User: The target is a TonB C-terminal domain-containing protein from the Bacteroidota/Chlorobiota group: MAKSIFLLFFSFFLFSSAYSQDVLKSAEQMPEPVGGLKAFYDYISANLKYPEDAKAKKIEGRVHVTFIVEADGSLSNVQVSKGLGSGCDEEAIRLIKSAPKWSAGKQGGSPVRVEVTRPITFKL

The starting design is a 90-residue minibinder: SREIRRVAARIRRLLAELRRELEKKRPSKRETERIARRIRRAIRELREVLPRPRRGLAEQIARILDALLAQKDPAARDNAFEEIEMSLSL

Structure prediction before any mutation:
């Protein structure tokens, strides 16, 4: 009796653990910046520091930053997935890492890991 | 999948219309609101055709649209437009 219950519990634990490590690209509730999207866009507008090299070369465009919002809302694997160069990629990463906290995505009421990509526009 | 692509294409067309209106020298508030209502209706349709695990996408797009309409900075608007386009590609 005890061994059978333990095996069922152990099997359930392993399944839940494997599922919770998956990274989703979409969920029933997507992760969001704490404070909302307007506050996030206002933060970017107020805090973006145009790199001097990019300004001198009149480089404009978008940097795409891809990262994982972890089940606890922390960010991991922050990378540029589409770059612009001339210091813009580094500035986009700085903005994402310095931004307000994120809320985790949810699936079936449970927090899940979600991969997100955010554009950062550089326009003179 | 077929229905999702059709609704997504309608949202993209309406977003292009919204961008054109906002880029005018004197954008009409009335016309902007009219286009926004059509987009919100299409987003509701998108939610109905999405599988349950992906329905958060429709809610996210709706929130991005609201944030977009609250922005006056063209770069912030472009961020929001691009984010919706990326969401529709998933």
């Amino acid at each position: 009796m005890a061994k059978s219950i333990f095996l069922l519990f152990f099997s359930f634990f392993l399944f839940s653990s494997a599922y919770s490590q998956d990274v989703l690209k979409s969920a029933e509730q997507m992760p969001e910046p704490v404070g909302g999207l307007k506050a996030f866009y206002d933060y970017i507008s107020a805090n973006l520091k145009y790199p001097e090299d990019a300004k001198a070369k009149k480089i404009e465009g978008r940097v795409h930053v891809t990262f994982i919002v972890e089940a606890d809302g922390s960010l991991s694997n922050v990378q540029v997935s589409k770059g612009l160069g001339s210091g813009c990629d580094e500035e986009a990463i700085r903005l994402i890492k310095s931004a307000p906290k994120w809320s985790a995505g949810k699936q079936g009421g449970s927090p899940v890991r979600v991969e997100v990509t955010r554009p950062i526009t550089f326009k003179l | 999948s077929r229905e999702i692509r059709r609704v997504a294409a309608r949202i993209r067309r309406l977003l292009a219309e919204l961008r054109r209106e906002l880029e005018k020298k004197r954008p009409s508030k009335r016309e902007t609101e009219r286009i926004a209502r059509r987009i919100r209706r299409a987003i509701r349709e998108l939610r109905e055709v999405l599988p349950r695990p992906r329905r958060g996408l429709a809610e996210q797009i709706a929130r991005i649209l609201d944030a977009l309409l609250a922005q006056k900075d063209p770069a912030a608007r472009d961020n929001a437009f691009e984010e919706i386009e990326m969401s529709l590609s998933l």

How does it sit on the target?

Reply: All structures and outcomes here are computed predictions, not laboratory measurements. The binder mainly uses its third and fourth helices. The third runs from the target's loop at Ser26 to Glu32 toward the target helix bearing Leu37, Lys38 and Tyr41. The fourth lies against Tyr41 and the target strands carrying Arg62, His64 and Thr117 to Thr121.

User: What does Ala67Lys do?

Reply: It is predicted to weaken binding greatly. Ala67, in the binder's third helix, rests against target Leu37 and Tyr41. The mutant has no reliable placement, so its contacts are unknown, but a long, charged side chain probably cannot fit there. The starting design remains the parent, the best so far.

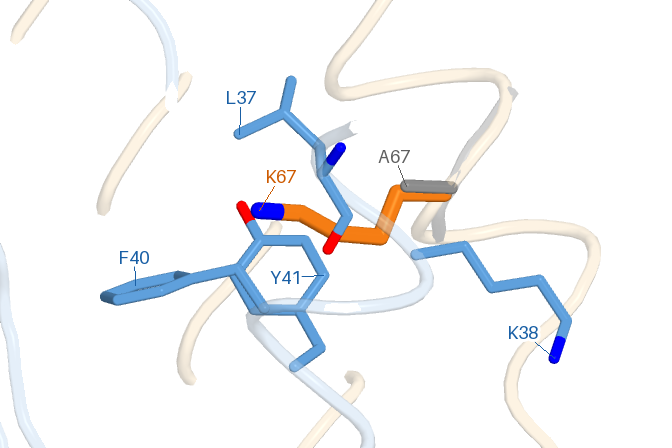
Ala67Lys overlaid on the parent's pose near Leu37, Lys38, Phe40 and Tyr41, with the old side chain gray, the new one orange and target residues blue. Each close-up shows one of several predicted models, with close polar atoms joined by dashes; only those that persist from model to model count as bonds in the text.

User: And Arg55Lys, in the same helix?

Reply: Predicted binding is essentially unchanged, so the parent stays. Arginine only grazes target Glu28, and lysine keeps the charge while brushing Ala27 and Glu28.

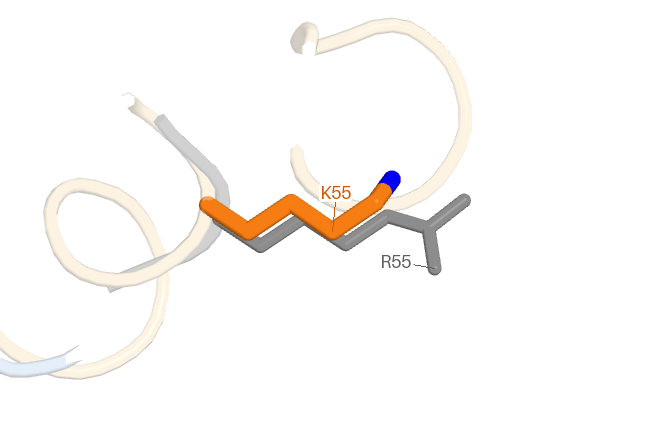
Arg55Lys, with no target residue near enough to draw.

User: What about Leu57Tyr?

Reply: This mutation is expected to hurt and is dropped. The third-helix leucine skims target Ala27 and Met30. Tyrosine meets Ser26 and Met30 and hydrogen bonds to the backbone of Lys25. These added contacts do not explain the setback.

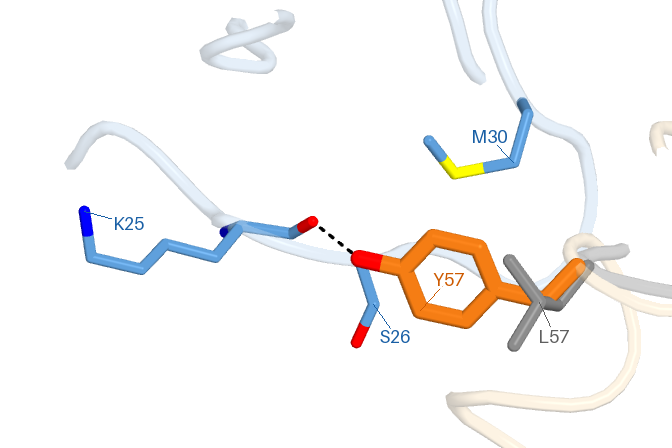
Leu57Tyr beside target Lys25, Ser26 and Met30.

User: How does Asn79His fare, in the fourth helix?

Reply: Predicted binding is much weaker, and the parent stays. Asn79 lies against target Tyr41 and hydrogen bonds to Thr121, including its backbone. The mutant cannot be placed with confidence; perhaps a bulkier ring cannot reproduce the amide's bonding geometry.

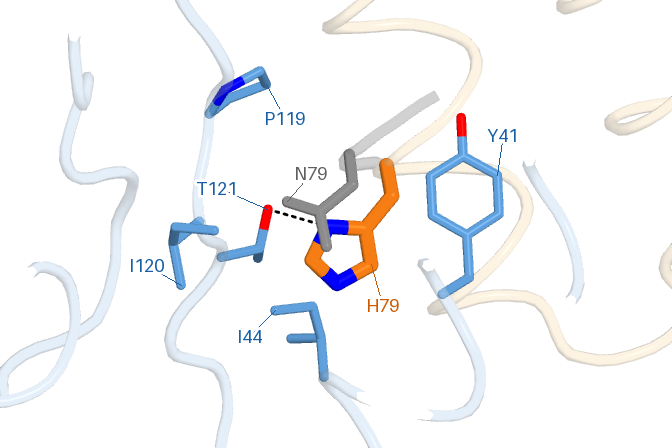
Asn79His among target Tyr41, Ile44, Pro119, Ile120 and Thr121.

User: And next door, Ala80Lys?

Reply: It is expected to hurt badly and is discarded. Ala80 sits against target Tyr41, whereas the lysine mutant yields no trustworthy arrangement. The likely problem is too little room for a long, charged side chain.

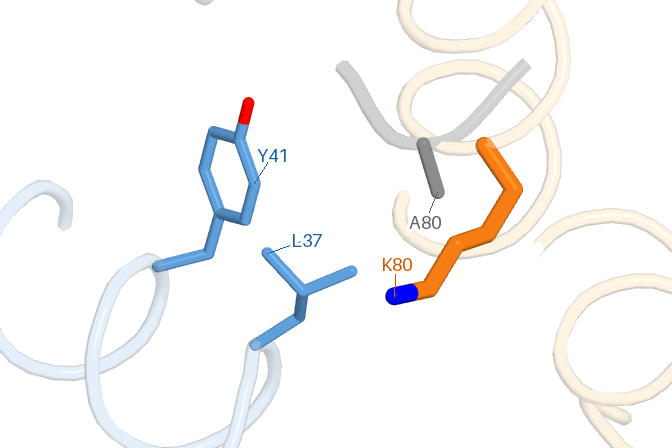
Ala80Lys near target Leu37 and Tyr41.

User: What happens with Arg54Leu, in the third helix?

Reply: Predicted binding holds about level, leaving the parent in place. Arginine leans on target Ser26, while leucine hardly reaches it, and binder Arg52 stops resting against target Glu28. These peripheral contacts seem to matter little.

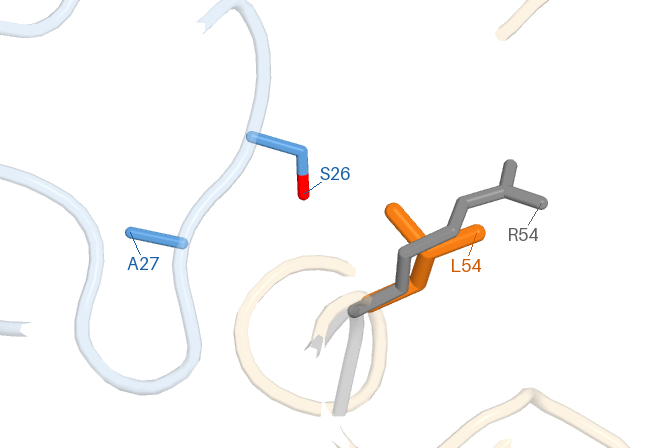
Arg54Leu beside target Ser26 and Ala27.

User: What about Gln71Leu, in the loop between the third and fourth helices?

Reply: It is predicted to strengthen binding, and this mutant becomes the parent. Glutamine touches target Tyr41; leucine reaches both Tyr41 and Lys38. Binder Ile64 and Ala76 also settle against Tyr41, although some contacts elsewhere go, including binder Glu82's hydrogen bond to target His64. A nonpolar side chain plausibly suits the aromatic ring and the hydrocarbon stem of Lys38.

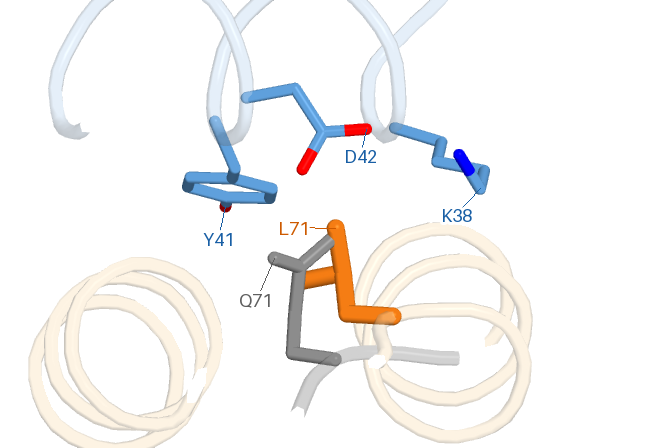
Gln71Leu with target Lys38, Tyr41 and Asp42.

User: And Glu83Thr, in the fourth helix?

Reply: Predicted binding is stronger, so the new parent carries both Leu71 and Thr83. Glutamate hydrogen bonds to target Tyr41, touches Arg118 and Pro119, and forms a salt bridge with Arg118. Threonine keeps the hydrogen bond and lies against Arg118, but gives up the salt bridge and Pro119. Binder Ala67 also leaves Tyr41. A compact, neutral group may be cheaper to bury here than a charge.

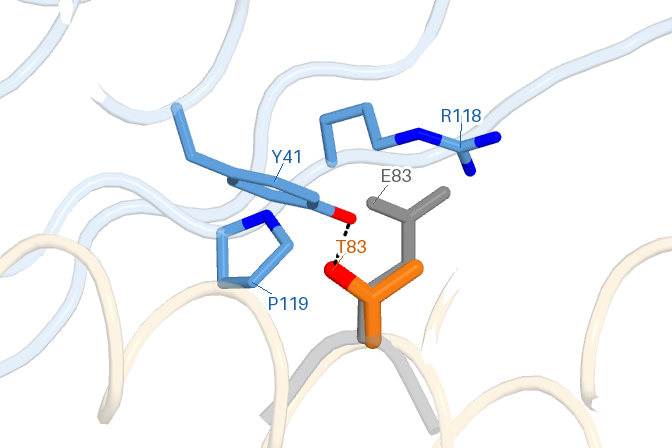
Glu83Thr with target Tyr41, Arg118 and Pro119.

User: What does Leu71Phe do?

Reply: It is predicted to weaken binding sharply, so leucine stays. Phenylalanine keeps target Lys38 but trades Tyr41 for Leu37. Binder Ile64 loses Tyr41, and binder Ala67 and Ala70 lose Lys38. Despite gains along the fourth helix, the ring appears to disrupt the third helix's fit.

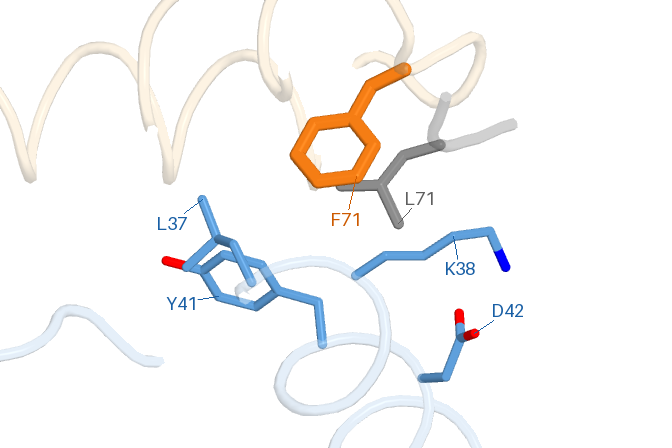
Leu71Phe among target Leu37, Lys38, Tyr41 and Asp42.

User: And Leu71Arg?

Reply: Predicted binding is far weaker, and leucine is retained. Arginine keeps target Tyr41 and forms a salt bridge with Asp42, but brings positive charge close to Lys38. Binder Ile64, Ala67 and Ala70 lose the same contacts as with phenylalanine, suggesting that this site needs modest size as well as nonpolar character.

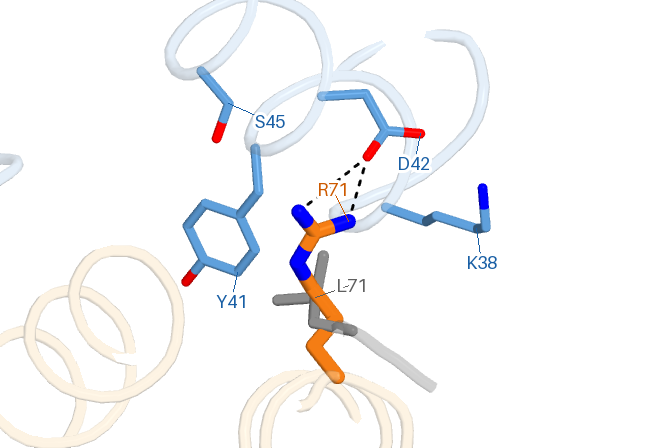
Leu71Arg among target Lys38, Tyr41, Asp42 and Ser45.

User: How does Arg55Lys behave on the current parent?

Reply: Here it is expected to hurt greatly and is not kept. Arginine brushes target Ala27 and Glu28, while lysine makes no lasting contact. The binder shifts, losing Pro53's backbone hydrogen bond to target Glu28 and Arg54's contact with target Ser26. The side chain's faint contacts do not explain this, but a swap that looks neutral in one background need not be in another.

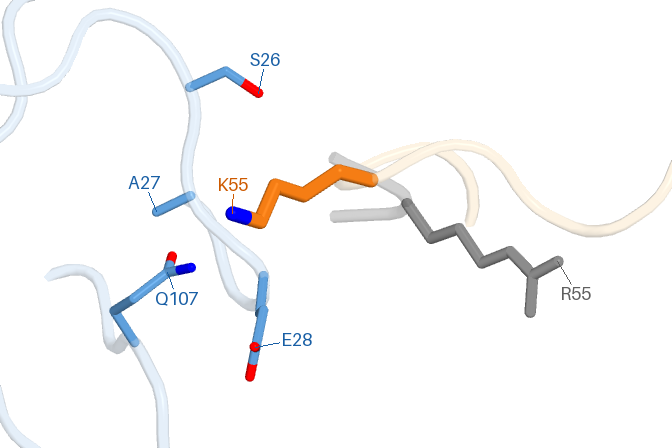
Arg55Lys near target Ser26, Ala27, Glu28 and Gln107.

User: What about Ala76Tyr, in the fourth helix?

Reply: Predicted binding scarcely changes, so alanine stays. Both side chains rest against target Tyr41. Binder Asn79 gains hydrogen bonds to Tyr41 and the target's Pro119 backbone, while binder Gln60 and Ile64 lose target Pro31 and Leu37, respectively. The gains and losses may cancel.

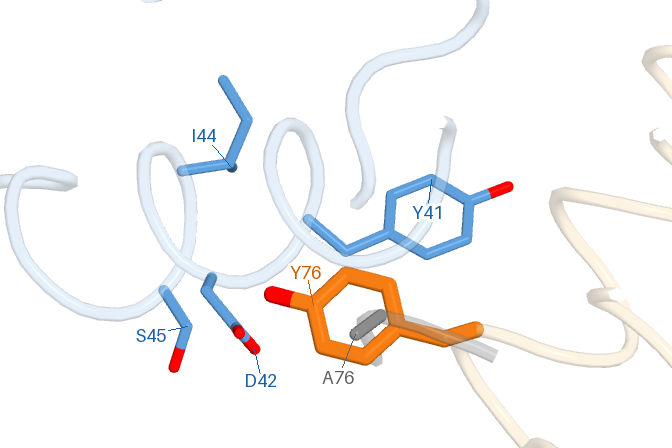
Ala76Tyr with target Tyr41, Asp42, Ile44 and Ser45.

User: And Ala67Leu?

Reply: It is predicted to weaken binding substantially and is dropped. Alanine now touches target Leu37 and Lys38, and leucine adds Tyr41. However, binder Arg63, Ile64 and Ala70 ease away from target Glu32, Tyr41 and Lys38, respectively. Together with the lysine mutant, this suggests that bulk here wedges the helices apart, whatever its charge.

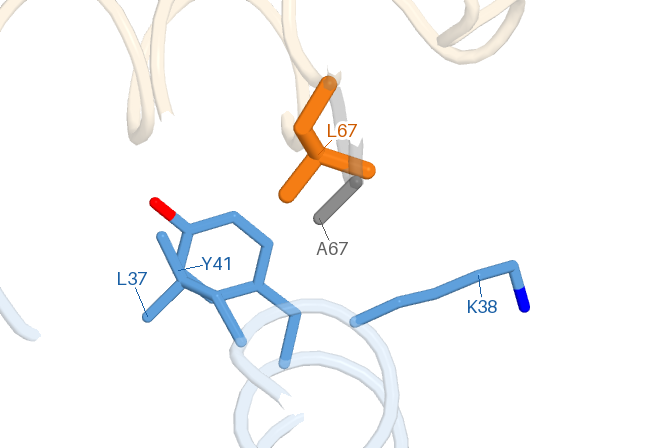
Ala67Leu against target Leu37, Lys38 and Tyr41.

User: What does Pro53Trp do, near the start of the third helix?

Reply: It is expected neither to help nor to hurt, so proline remains. Proline's backbone hydrogen bonds to target Glu28 and Gln107, whereas tryptophan only skims them, along with Ser26 and Ala27. Binder Gln60 gains a hydrogen bond to target Glu32, which may compensate.

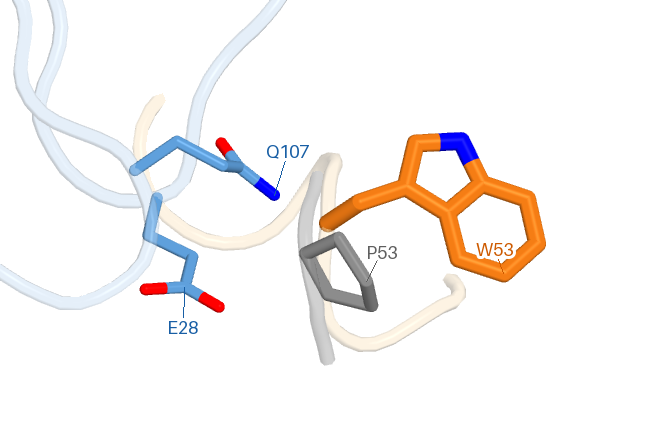
Pro53Trp near target Glu28 and Gln107.

User: How about Thr83Asn?

Reply: Predicted binding is weaker, and threonine is kept. Asparagine preserves the hydrogen bond to target Tyr41 and the Arg118 contact, and also presses against Tyr41 and Pro119. Binder Ala67 regains Tyr41, but binder Ile64 loses target Leu37. Since threonine also outdoes glutamate, its compact, partly nonpolar shape may matter more than extra contacts.

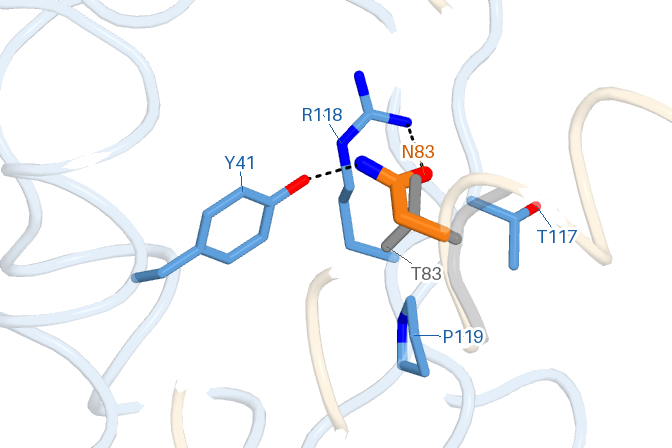
Thr83Asn with target Tyr41, Thr117, Arg118 and Pro119.

User: And its neighbor, Glu82Lys?

Reply: Predicted binding is about the same, and the parent stands. Both side chains lie against target Arg62 and Pro119, but lysine replaces the salt bridge to Arg62 with a pairing of like charges. That bridge apparently contributes little.

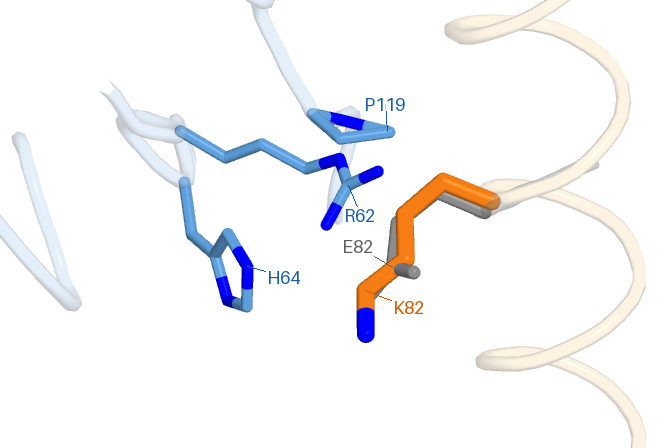
Glu82Lys beside target Arg62, His64 and Pro119.

User: What about Gln60Leu, in the third helix?

Reply: No real change in binding is predicted, so glutamine stays. It touches target Met30 and hydrogen bonds to the Pro31 backbone. Leucine keeps Met30 and swaps that bond for contact with Glu32, while binder Arg54 leaves target Ser26. The trade looks roughly even.

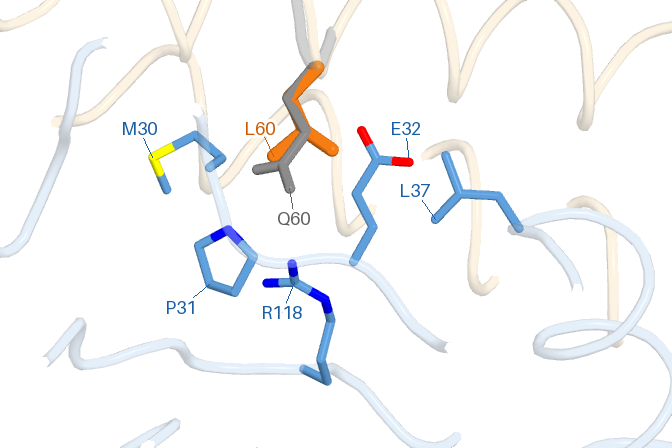
Gln60Leu near target Met30, Pro31, Glu32, Leu37 and Arg118.

User: And Val49Ile, in the second helix?

Reply: It leaves predicted binding much as it is and is not carried forward. Neither side chain makes persistent contact with the target. Binder Arg54 again loses target Ser26, with little apparent cost.

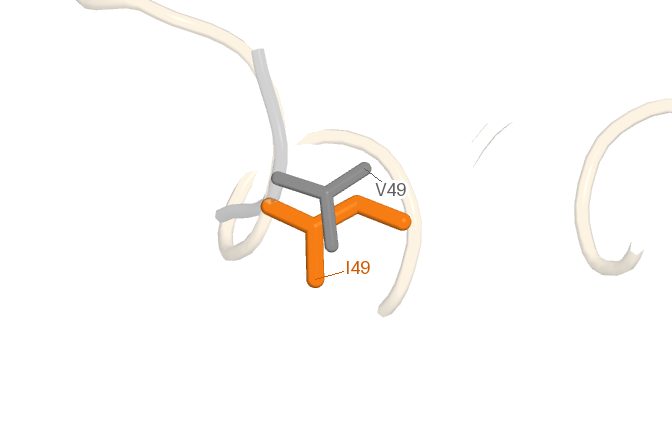
Val49Ile, with no target residue close enough to show.

User: Which design comes out best?

Reply: Gln71Leu/Glu83Thr, whose modelled interface is confident and whose predicted binding is much stronger than the starting design's: SREIRRVAARIRRLLAELRRELEKKRPSKRETERIARRIRRAIRELREVLPRPRRGLAEQIARILDALLALKDPAARDNAFETIEMSLSL

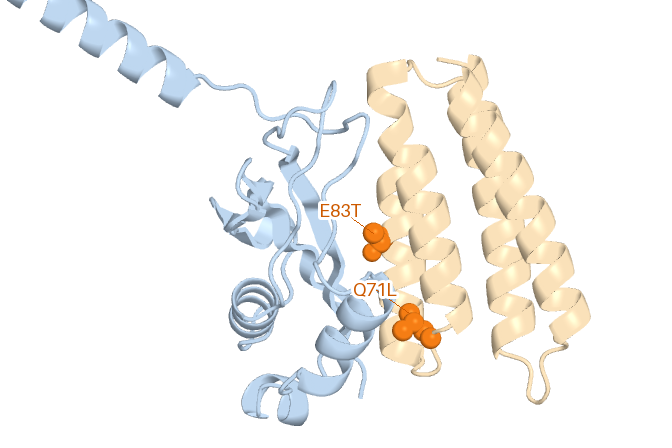
The final complex, with the target pale blue, the binder pale orange and the side chains changed by Gln71Leu/Glu83Thr as orange spheres.

User: So what does this target want from a binder?

Reply: The predictions favor a close fit around target Tyr41 and its helical neighbors Leu37 and Lys38. On the binder, that means nonpolar Ile64, small alanines at 67 and 80, and leucine at 71 rather than glutamine, phenylalanine or arginine. Toward the target strands, they favor Asn79, hydrogen bonding to Thr121, and compact, neutral Thr83, which hydrogen bonds to Tyr41 and rests against Arg118.

Binder positions 53, 54, 60, 76 and 82 each tolerate the replacement tried, without predicted gain. The predictions argue against bulk at 67, lysine at 80, histidine at 79, tyrosine at 57 and, in the final background, lysine at 55. They also discourage adding contacts or salt bridges at the expense of the surrounding fit.